# Lecture notes: an antibody Fv against a Dictyostelium HNH nuclease domain-containing protein

The target was an HNH nuclease domain-containing protein from Dictyostelium; the sequence shown may be only one domain of it.

Target sequence: MLKNNYNNKKEQRQKQQQRPRDLKIYINPSGYRKYYDENSKSWKFTHRTVGQRKVGRELYANEVVHHINKDTSDNRYSNLVVLKKNIHEQVHKSSYNESNCCFRCGRGSHWSSSCYASNDIDGNEL

The binder was an antibody Fv, a VH domain paired with a VL domain. Residues are numbered sequentially along each chain, not by an antibody numbering scheme.

Starting design, VH and VL: VH: EVQLVESGGGLIQPGGSLRLSCAASGLTLSNNIMHWVRQAPGKGLEWVSVLFQLGTTYYADSVKGRFTISRNNSKNTLYLQMNSLRAEDTAIYYCARDNNFYFDSWGQGTLVTVSS VL: DIQMTQSPSSVSASVGDRVTITCRASQGIYNELAWYQQKPGKAPQLLIYAASNLQSGVPPRFSGSGSGTDFTLTITSLQPEDFASYYCQQNYDGDPLTFGGGTKVEIK

Modelled complex:
């Protein structure tokens, strides 16, 4: 991103804030909801943006955001969890939820809130 | 053009029941997230309930256990079943479409009056 | 729950006046705030989303600003059709969605 001096940045922000835009709904073929981000001028997945807020950082390439109740329209904080891709695959294959497998390590012996494992079920360091 | 039209309001005694309807056109309810929002006479807006696409529902604490949100996809109609009504449930009830938690389409509302 | 404190509860103003309405969240909500306009006897209508983005068809005399906890709706030259009630609404976590108490803008 190009650096702007203070006056250019302020002017760009004011222009963006004052331009009218339609609030549009977009749902991708897999049922995930998107929104238009005025700052980046791009469409973003709502659930990934919420996941990033929950963890306080951008998501890593091996991270996905899982809908706990599997309703992809339900993007409330309490229904989303950031998972590593291999754990997400385990959750989908087994019809497991957190009561049946740990969302941190993938094992069925405990809840993620009680997880003290050093490695996930596939042997990857946590 | 999205249109939402509520009906089924009226005068009812405390403890009674009513079912509100919201007929939708210009959108398909099964592809949308729908809410009920109410407004007591002369007061502000209060969220009541949400129905997500796969049927997940949530309710404000003030109505939990008494109200049920549902839809009939073939009629493209949203419902609010209200049981055990109380005086504090007196309000105009709006149905609204959720776009990323912004309500971008509203019906004109239907008045429910709960009075002895 | 995220409480939204809106002020003033009412304001009397003349056509052409600048009107400022504030909304304060009980915790940080980034820019996840909407403003609605409700004319007497009508349903609310979305005015501003994401704190500062005008919905299509909204006149440019309306503007929204703020982030974090403090938000402002400004009408720079009040017109007769702007006499209405205004509500803010947070959409930060969706659990639950909450509204400010409203501000009634009345003709002086």

All structures and outcomes below were computed, and no experiment has checked whether any of these designs binds. Each variant was compared with the template, meaning the best design so far, and replaced it only if it was predicted to be better.

The modelled site was rich in arginine. VH covered one side. Its CDR-H2 lay along the target loop from Asn69 to Arg76: Phe52 packed on Ser73, Asp74 and Arg76, Leu54 hydrogen-bonded to Asp71 from its backbone, Thr56 hydrogen-bonded to Asn69 and Asp71, and Tyr58 reached Asp74 and Arg76. Ile33 in CDR-H1 packed on Arg33 and Ser73, while CDR-H3 met Leu23, Ile25, Thr46, Asn75 and Arg76. VL covered the other side. Tyr49 and CDR-L2 followed target residues Pro20 to Leu23, Glu32 in CDR-L1 formed a salt bridge with Arg53, and CDR-L3 met Tyr77 through Tyr92 and Asp93, and Arg76 and Ser78 through Asp95.

1. Flag on VH L54P in CDR-H2 with VL Q55L in CDR-L2: possible affinity loss, by prediction, so the template stayed. In the template, VH Leu54 packed on target Asp71 and hydrogen-bonded to it from its backbone, and the VL Gln55 side chain hydrogen-bonded to the backbone of Leu23. The variant's binding pose was too uncertain to show what replaced these contacts. Proline restricts the backbone and leucine has a nonpolar side chain, so either substitution could have cost a hydrogen bond; the pair cannot be separated.

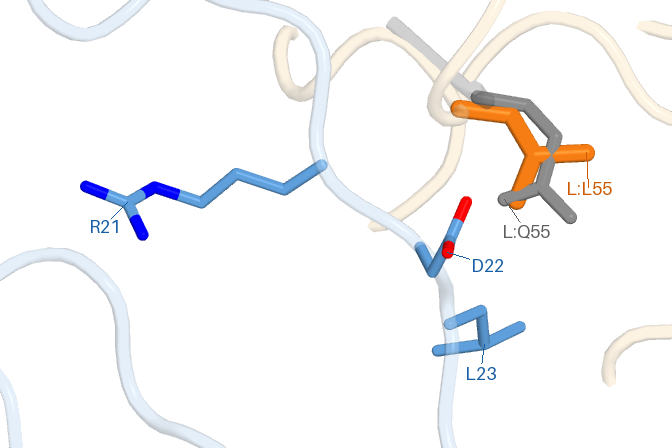
Close-up of VL Q55L, laid onto the earlier design's pose, near target Arg21, Asp22 and Leu23; the old side chain is gray, the new one orange and the target's residues blue. The close-ups each come from a single predicted structure, whose polar contacts are dashed; the text follows the consensus of the predictions, so the two can differ.

2. Consider VH F52K in CDR-H2, which was predicted to worsen binding by a wide margin; the template was kept. Phe52 had packed on target Ser73, Asp74 and Arg76. With Lys52 the model gave no dependable pose, so no new contacts could be read. A likely reason is that lysine's flexible, charged chain could not stand in for the flat aromatic ring.

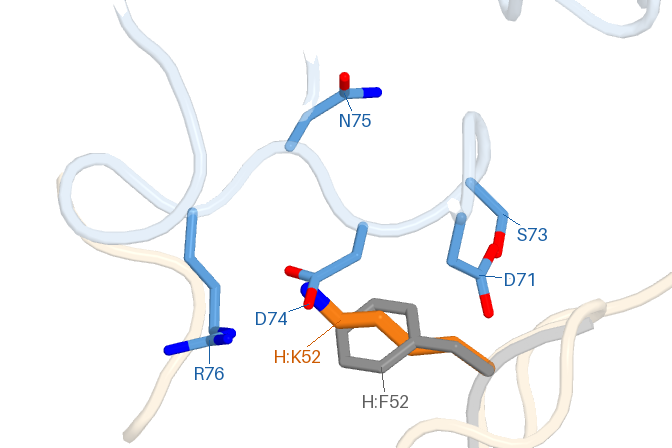
Close-up of VH F52K, laid onto the earlier design's pose, with target Asp71, Ser73, Asp74, Asn75 and Arg76.

3. Carrying VL E32R in CDR-L1 and D93S in CDR-L3, the modelled complex with the target appeared far less stable than the template, which remained in place. Glu32 had packed on target Arg53 and formed a salt bridge with it. Asp93 had packed on Tyr77 and shared a backbone-to-backbone hydrogen bond with it. The new pose was again unreliable. E32R set a positive charge where a negative one had faced an arginine, so repulsion may have contributed, but D93S changed at the same time and the blame cannot be divided.

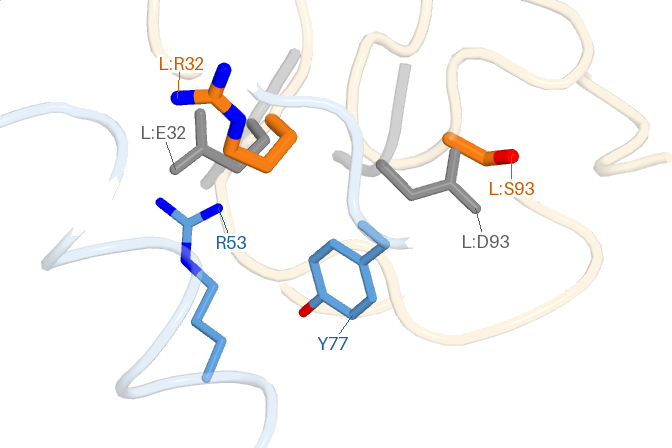
Close-up of VL E32R and D93S, laid onto the earlier design's pose, with target Arg53 and Tyr77.

4. Logged VL N53F in CDR-L2 and D95N in CDR-L3. Predicted affinity for the target: worsened, and the template was unchanged. Asn53 had made only slight contact with target Glu38, whereas Asp95 had formed a salt bridge with Arg76 and a hydrogen bond to Ser78. The variant's contacts could not be read with confidence. Asparagine is neutral, so loss of the charge pairing with Arg76 may have played a part, though N53F was not tested apart from it.

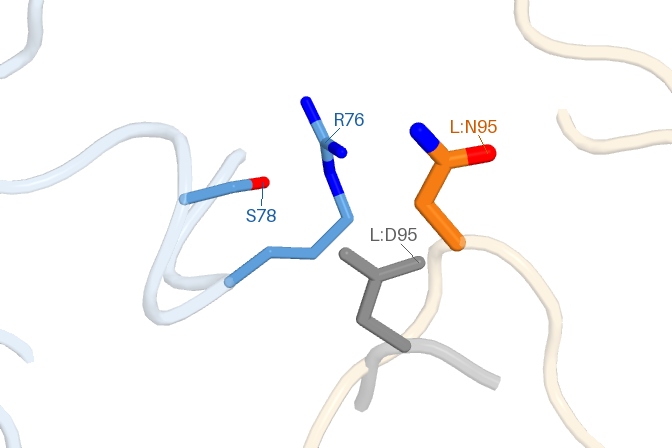
Close-up of VL D95N with target Arg76 and Ser78.

5. Flag on VH F52L, a second substitution at this CDR-H2 position: possible affinity loss, predicted to be large, and the template stood. The contacts at stake were the same, Phe52 against target Ser73, Asp74 and Arg76, and once more the model settled on no clear pose. Leucine is nonpolar but has no ring. Taken with F52K, this suggests that an aromatic side chain mattered here, not greasiness alone.

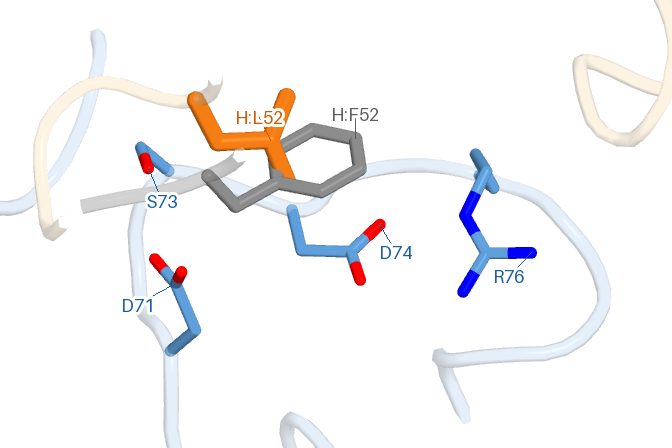
Close-up of VH F52L with target Asp71, Ser73, Asp74 and Arg76.

6. Consider VL L54F with S56W, both in CDR-L2, which was predicted to improve binding; this variant became the new template. The contacts did not plainly explain the gain. Leu54 had packed on target Pro20 and shared a backbone-to-backbone hydrogen bond with Arg21, but Phe54 held no steady contact. Ser56 had hydrogen-bonded to and packed on Asp22, while Trp56 only grazed Arg19 to Asp22. Elsewhere, VH Thr56 now packed on Asp71. Neither substitution could be credited alone.

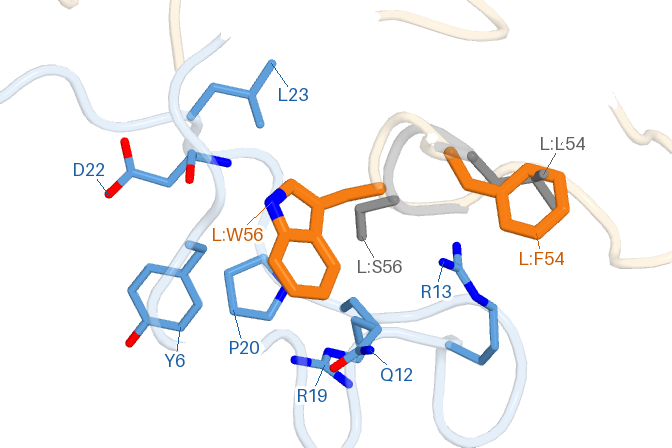
Close-up of VL S56W and L54F, with the old binder laid onto the new pose, near target Arg19, Pro20, Asp22 and Leu23.

7. Carrying VH N32I in CDR-H1 and VL Y30W in CDR-L1, the complex with the target was predicted to be less stable than the template, so neither substitution was kept. VH Asn32 had made marginal contact with target Arg33, and Ile32 made none that lasted. VL Trp30 still packed on Arg53, as Tyr30 had. VL Asp95 lost its hydrogen bond to Ser78. That loss may have contributed, but the contacts do not show which substitution caused it.

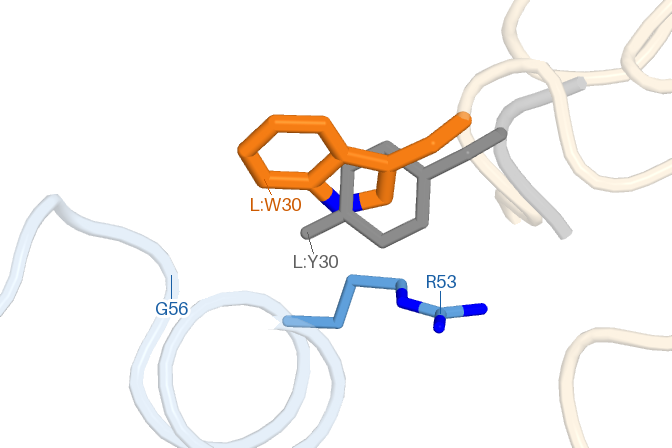
Close-up of VL Y30W with target Arg53 and Gly56.

8. Logged VH I33L in CDR-H1 and VL N31Y in CDR-L1. Predicted affinity for the target: worsened, and the template carried on. VH Ile33 had packed on target Arg33 and Ser73; Leu33 kept only Arg33. VL Asn31 had lightly touched Arg53, and Tyr31 found no stable partner. The whole pose shifted: VH Asn100 gained packing on Tyr35, and VH Phe101 moved from Arg76 to Thr46 and Val50. The altered shape of the side chain at VH 33 may have mattered, but the pair leaves this open.

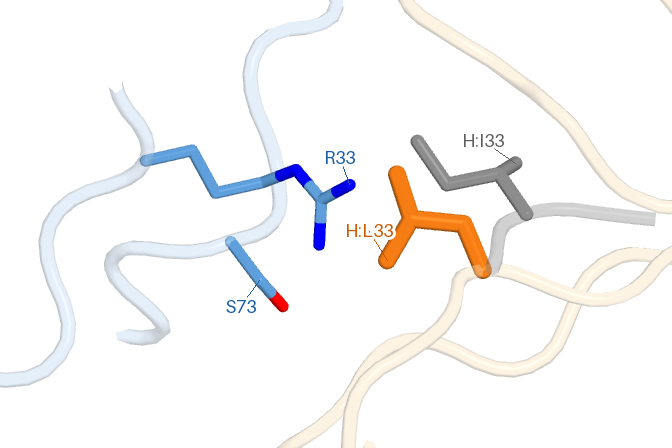
Close-up of VH I33L with target Arg33 and Ser73.

9. Flag on VL Y92F in CDR-L3: possible no-op for affinity, according to the prediction, so the template was retained. Tyr92 had hydrogen-bonded to and packed on target Tyr77. Phe92 lost the hydrogen bond but kept the packing. The hydroxyl group therefore seemed dispensable here.

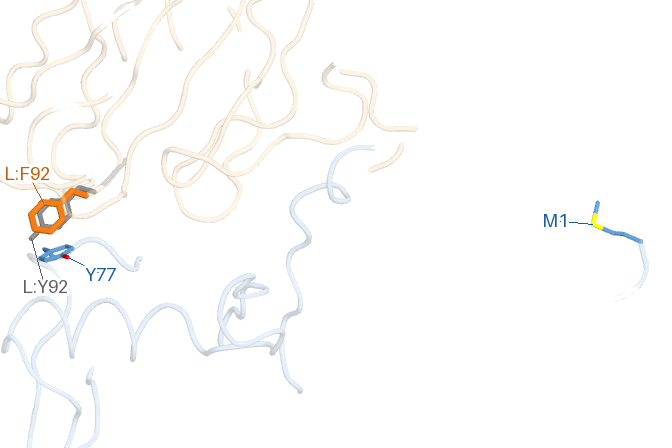
Close-up of VL Y92F with target Met1 and Tyr77.

10. Consider VL Y92R, at the same position, which was predicted to leave binding about the same; the template did not change. Arg92 both packed on target Tyr77 and hydrogen-bonded to it, as Tyr92 had, although VL Asp95 lost its hydrogen bond to Ser78. Arginine is long and polar, so it could plausibly replace the tyrosine's contacts. Together with Y92F, this suggests a tolerant position.

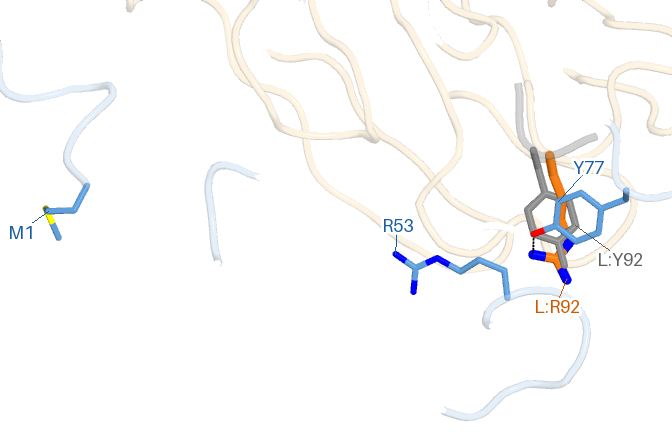
Close-up of VL Y92R with target Met1, Arg53 and Tyr77.

11. Carrying VL Y49L, a framework substitution beside CDR-L2, the modelled complex appeared about as stable as the template, which was kept. Tyr49 had packed on target Leu23, and Leu49 packed on Arg21 instead. VL Trp56 gained packing on Pro20, and VL Asp95 gained packing on Arg76 and a hydrogen bond to the backbone of Ser78, while VH Phe101 lost its packing on Arg76. These gains and losses may have roughly balanced.

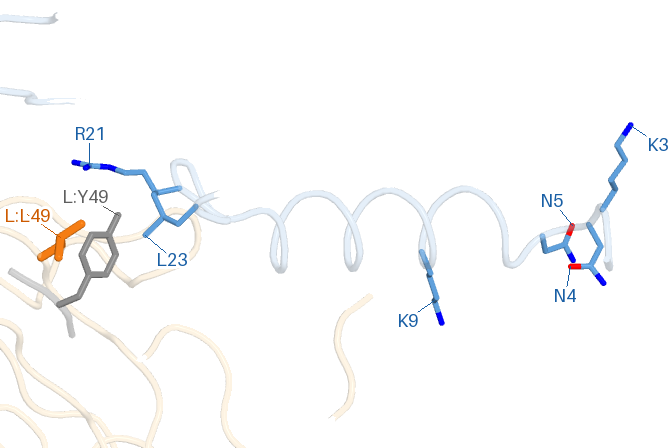
Close-up of VL Y49L with target Arg21 and Leu23, and nearby Lys3, Asn4, Asn5 and Lys9.

12. Logged VH T56H in CDR-H2. Predicted affinity for the target: improved, making this variant the new template. Thr56 had packed on and hydrogen-bonded to target Asp71. His56 kept both contacts and added packing on Asn69, although VH Tyr58 lost its hydrogen bond to Asp74. The likely advantage was a larger side chain that covered more of the loop while remaining polar.

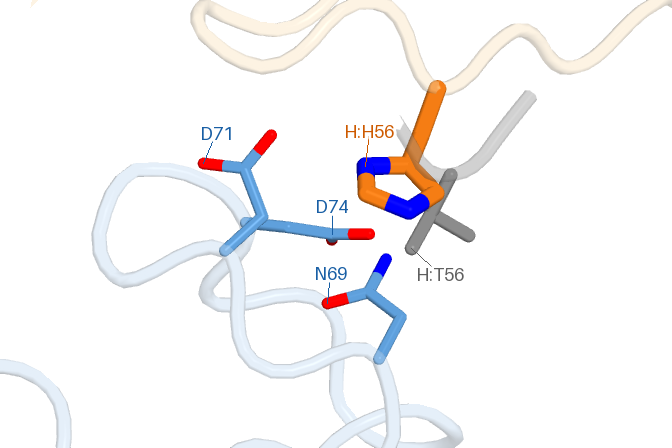
Close-up of VH T56H with target Asn69, Asp71 and Asp74.

13. Flag on VL W56S in CDR-L2, which restored the starting residue while Phe54 stayed: possible affinity gain, by prediction, and the template was replaced again. Trp56 had packed on target Arg19 and Asp22. Ser56 instead hydrogen-bonded to Asp22 from its backbone. Its neighbors gained contacts: VL Tyr49 packed on Arg21, and VL Phe54 packed on Gln18 and formed a backbone-to-backbone hydrogen bond with Arg21. The smaller serine may have left them room to settle.

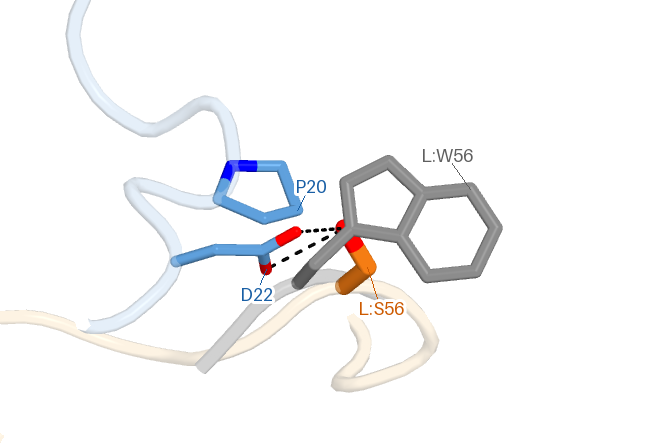
Close-up of VL W56S, with the old binder laid onto the new pose, near target Pro20 and Asp22.

14. Consider VL G94L in CDR-L3, which was predicted to worsen binding; the template stayed. Gly94 had barely met target Arg76, and Leu94 packed on it. Against that gain, VH Phe101 lost its packing on Arg76, and VL Asp93 lost both its packing on Tyr77 and its hydrogen bond to that residue's backbone. The added bulk may have disturbed these neighbors.

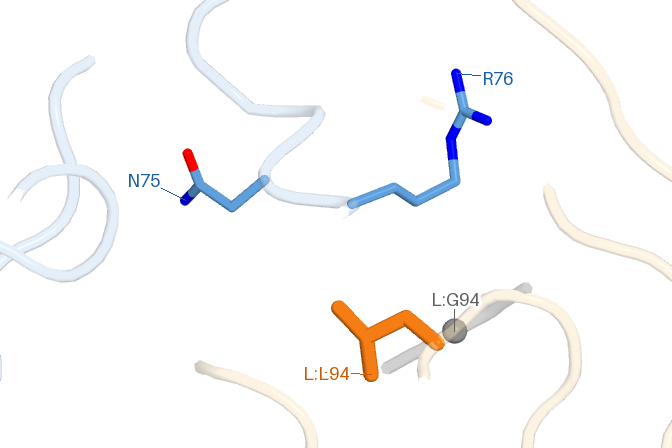
Close-up of VL G94L with target Asn75 and Arg76.

15. Carrying VH Y58N in CDR-H2, the complex with the target was predicted to be less stable than the template, which was left as it stood. Tyr58 had packed on and hydrogen-bonded to target Arg76, while Asn58 only brushed against it. VL Phe54 also lost its packing on Gln18, and VL Asp93 its hydrogen bond to the backbone of Tyr77. Asparagine is smaller and has no ring, which probably explains the weaker hold on Arg76.

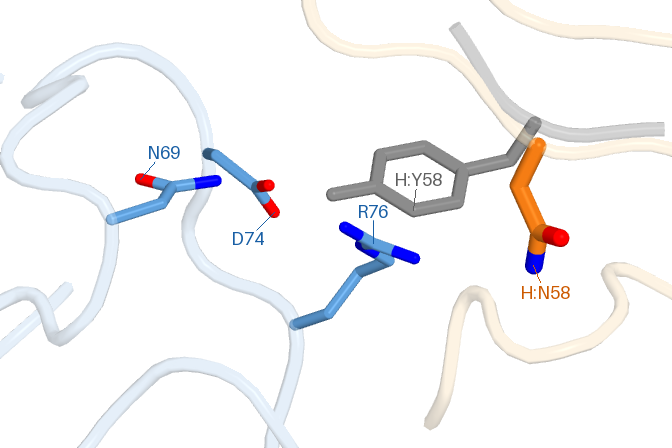
Close-up of VH Y58N with target Asn69, Asp74 and Arg76.

The best design overall was therefore the variant from paragraph 13. It differed from the start only by VH T56H and VL L54F, and was predicted to be far better.

Final design, VH and VL: VH: EVQLVESGGGLIQPGGSLRLSCAASGLTLSNNIMHWVRQAPGKGLEWVSVLFQLGHTYYADSVKGRFTISRNNSKNTLYLQMNSLRAEDTAIYYCARDNNFYFDSWGQGTLVTVSS VL: DIQMTQSPSSVSASVGDRVTITCRASQGIYNELAWYQQKPGKAPQLLIYAASNFQSGVPPRFSGSGSGTDFTLTITSLQPEDFASYYCQQNYDGDPLTFGGGTKVEIK

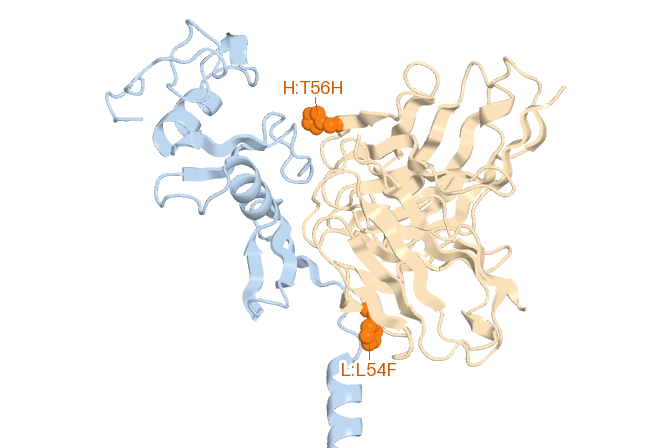
The whole final complex, with the target pale blue, the binder pale orange and the side chains that differ from the start shown as orange spheres.

What did this target want from a binder? On VH, the predictions favored an aromatic residue at 52, since both lysine and leucine were far worse, and tyrosine over asparagine at 58, against Arg76. At 56, facing Asn69 and Asp71, they favored histidine over threonine. On VL, they favored serine over tryptophan at 56 once Phe54 was present. Phe54 itself probably helped, but it was never tested alone. Glycine was preferred to leucine at 94. Positions 49 and 92 were forgiving: leucine served at the first, and phenylalanine or arginine at the second.

Other lessons are less certain because substitutions came in pairs. It seems prudent to keep the acidic VL residues Glu32 and Asp95 opposite Arg53 and Arg76, and to leave VH Ile33, VH Leu54 and VL Gln55 alone. The predictions advise against removing the ring at VH 52 or adding bulk at VL 94 or VL 56.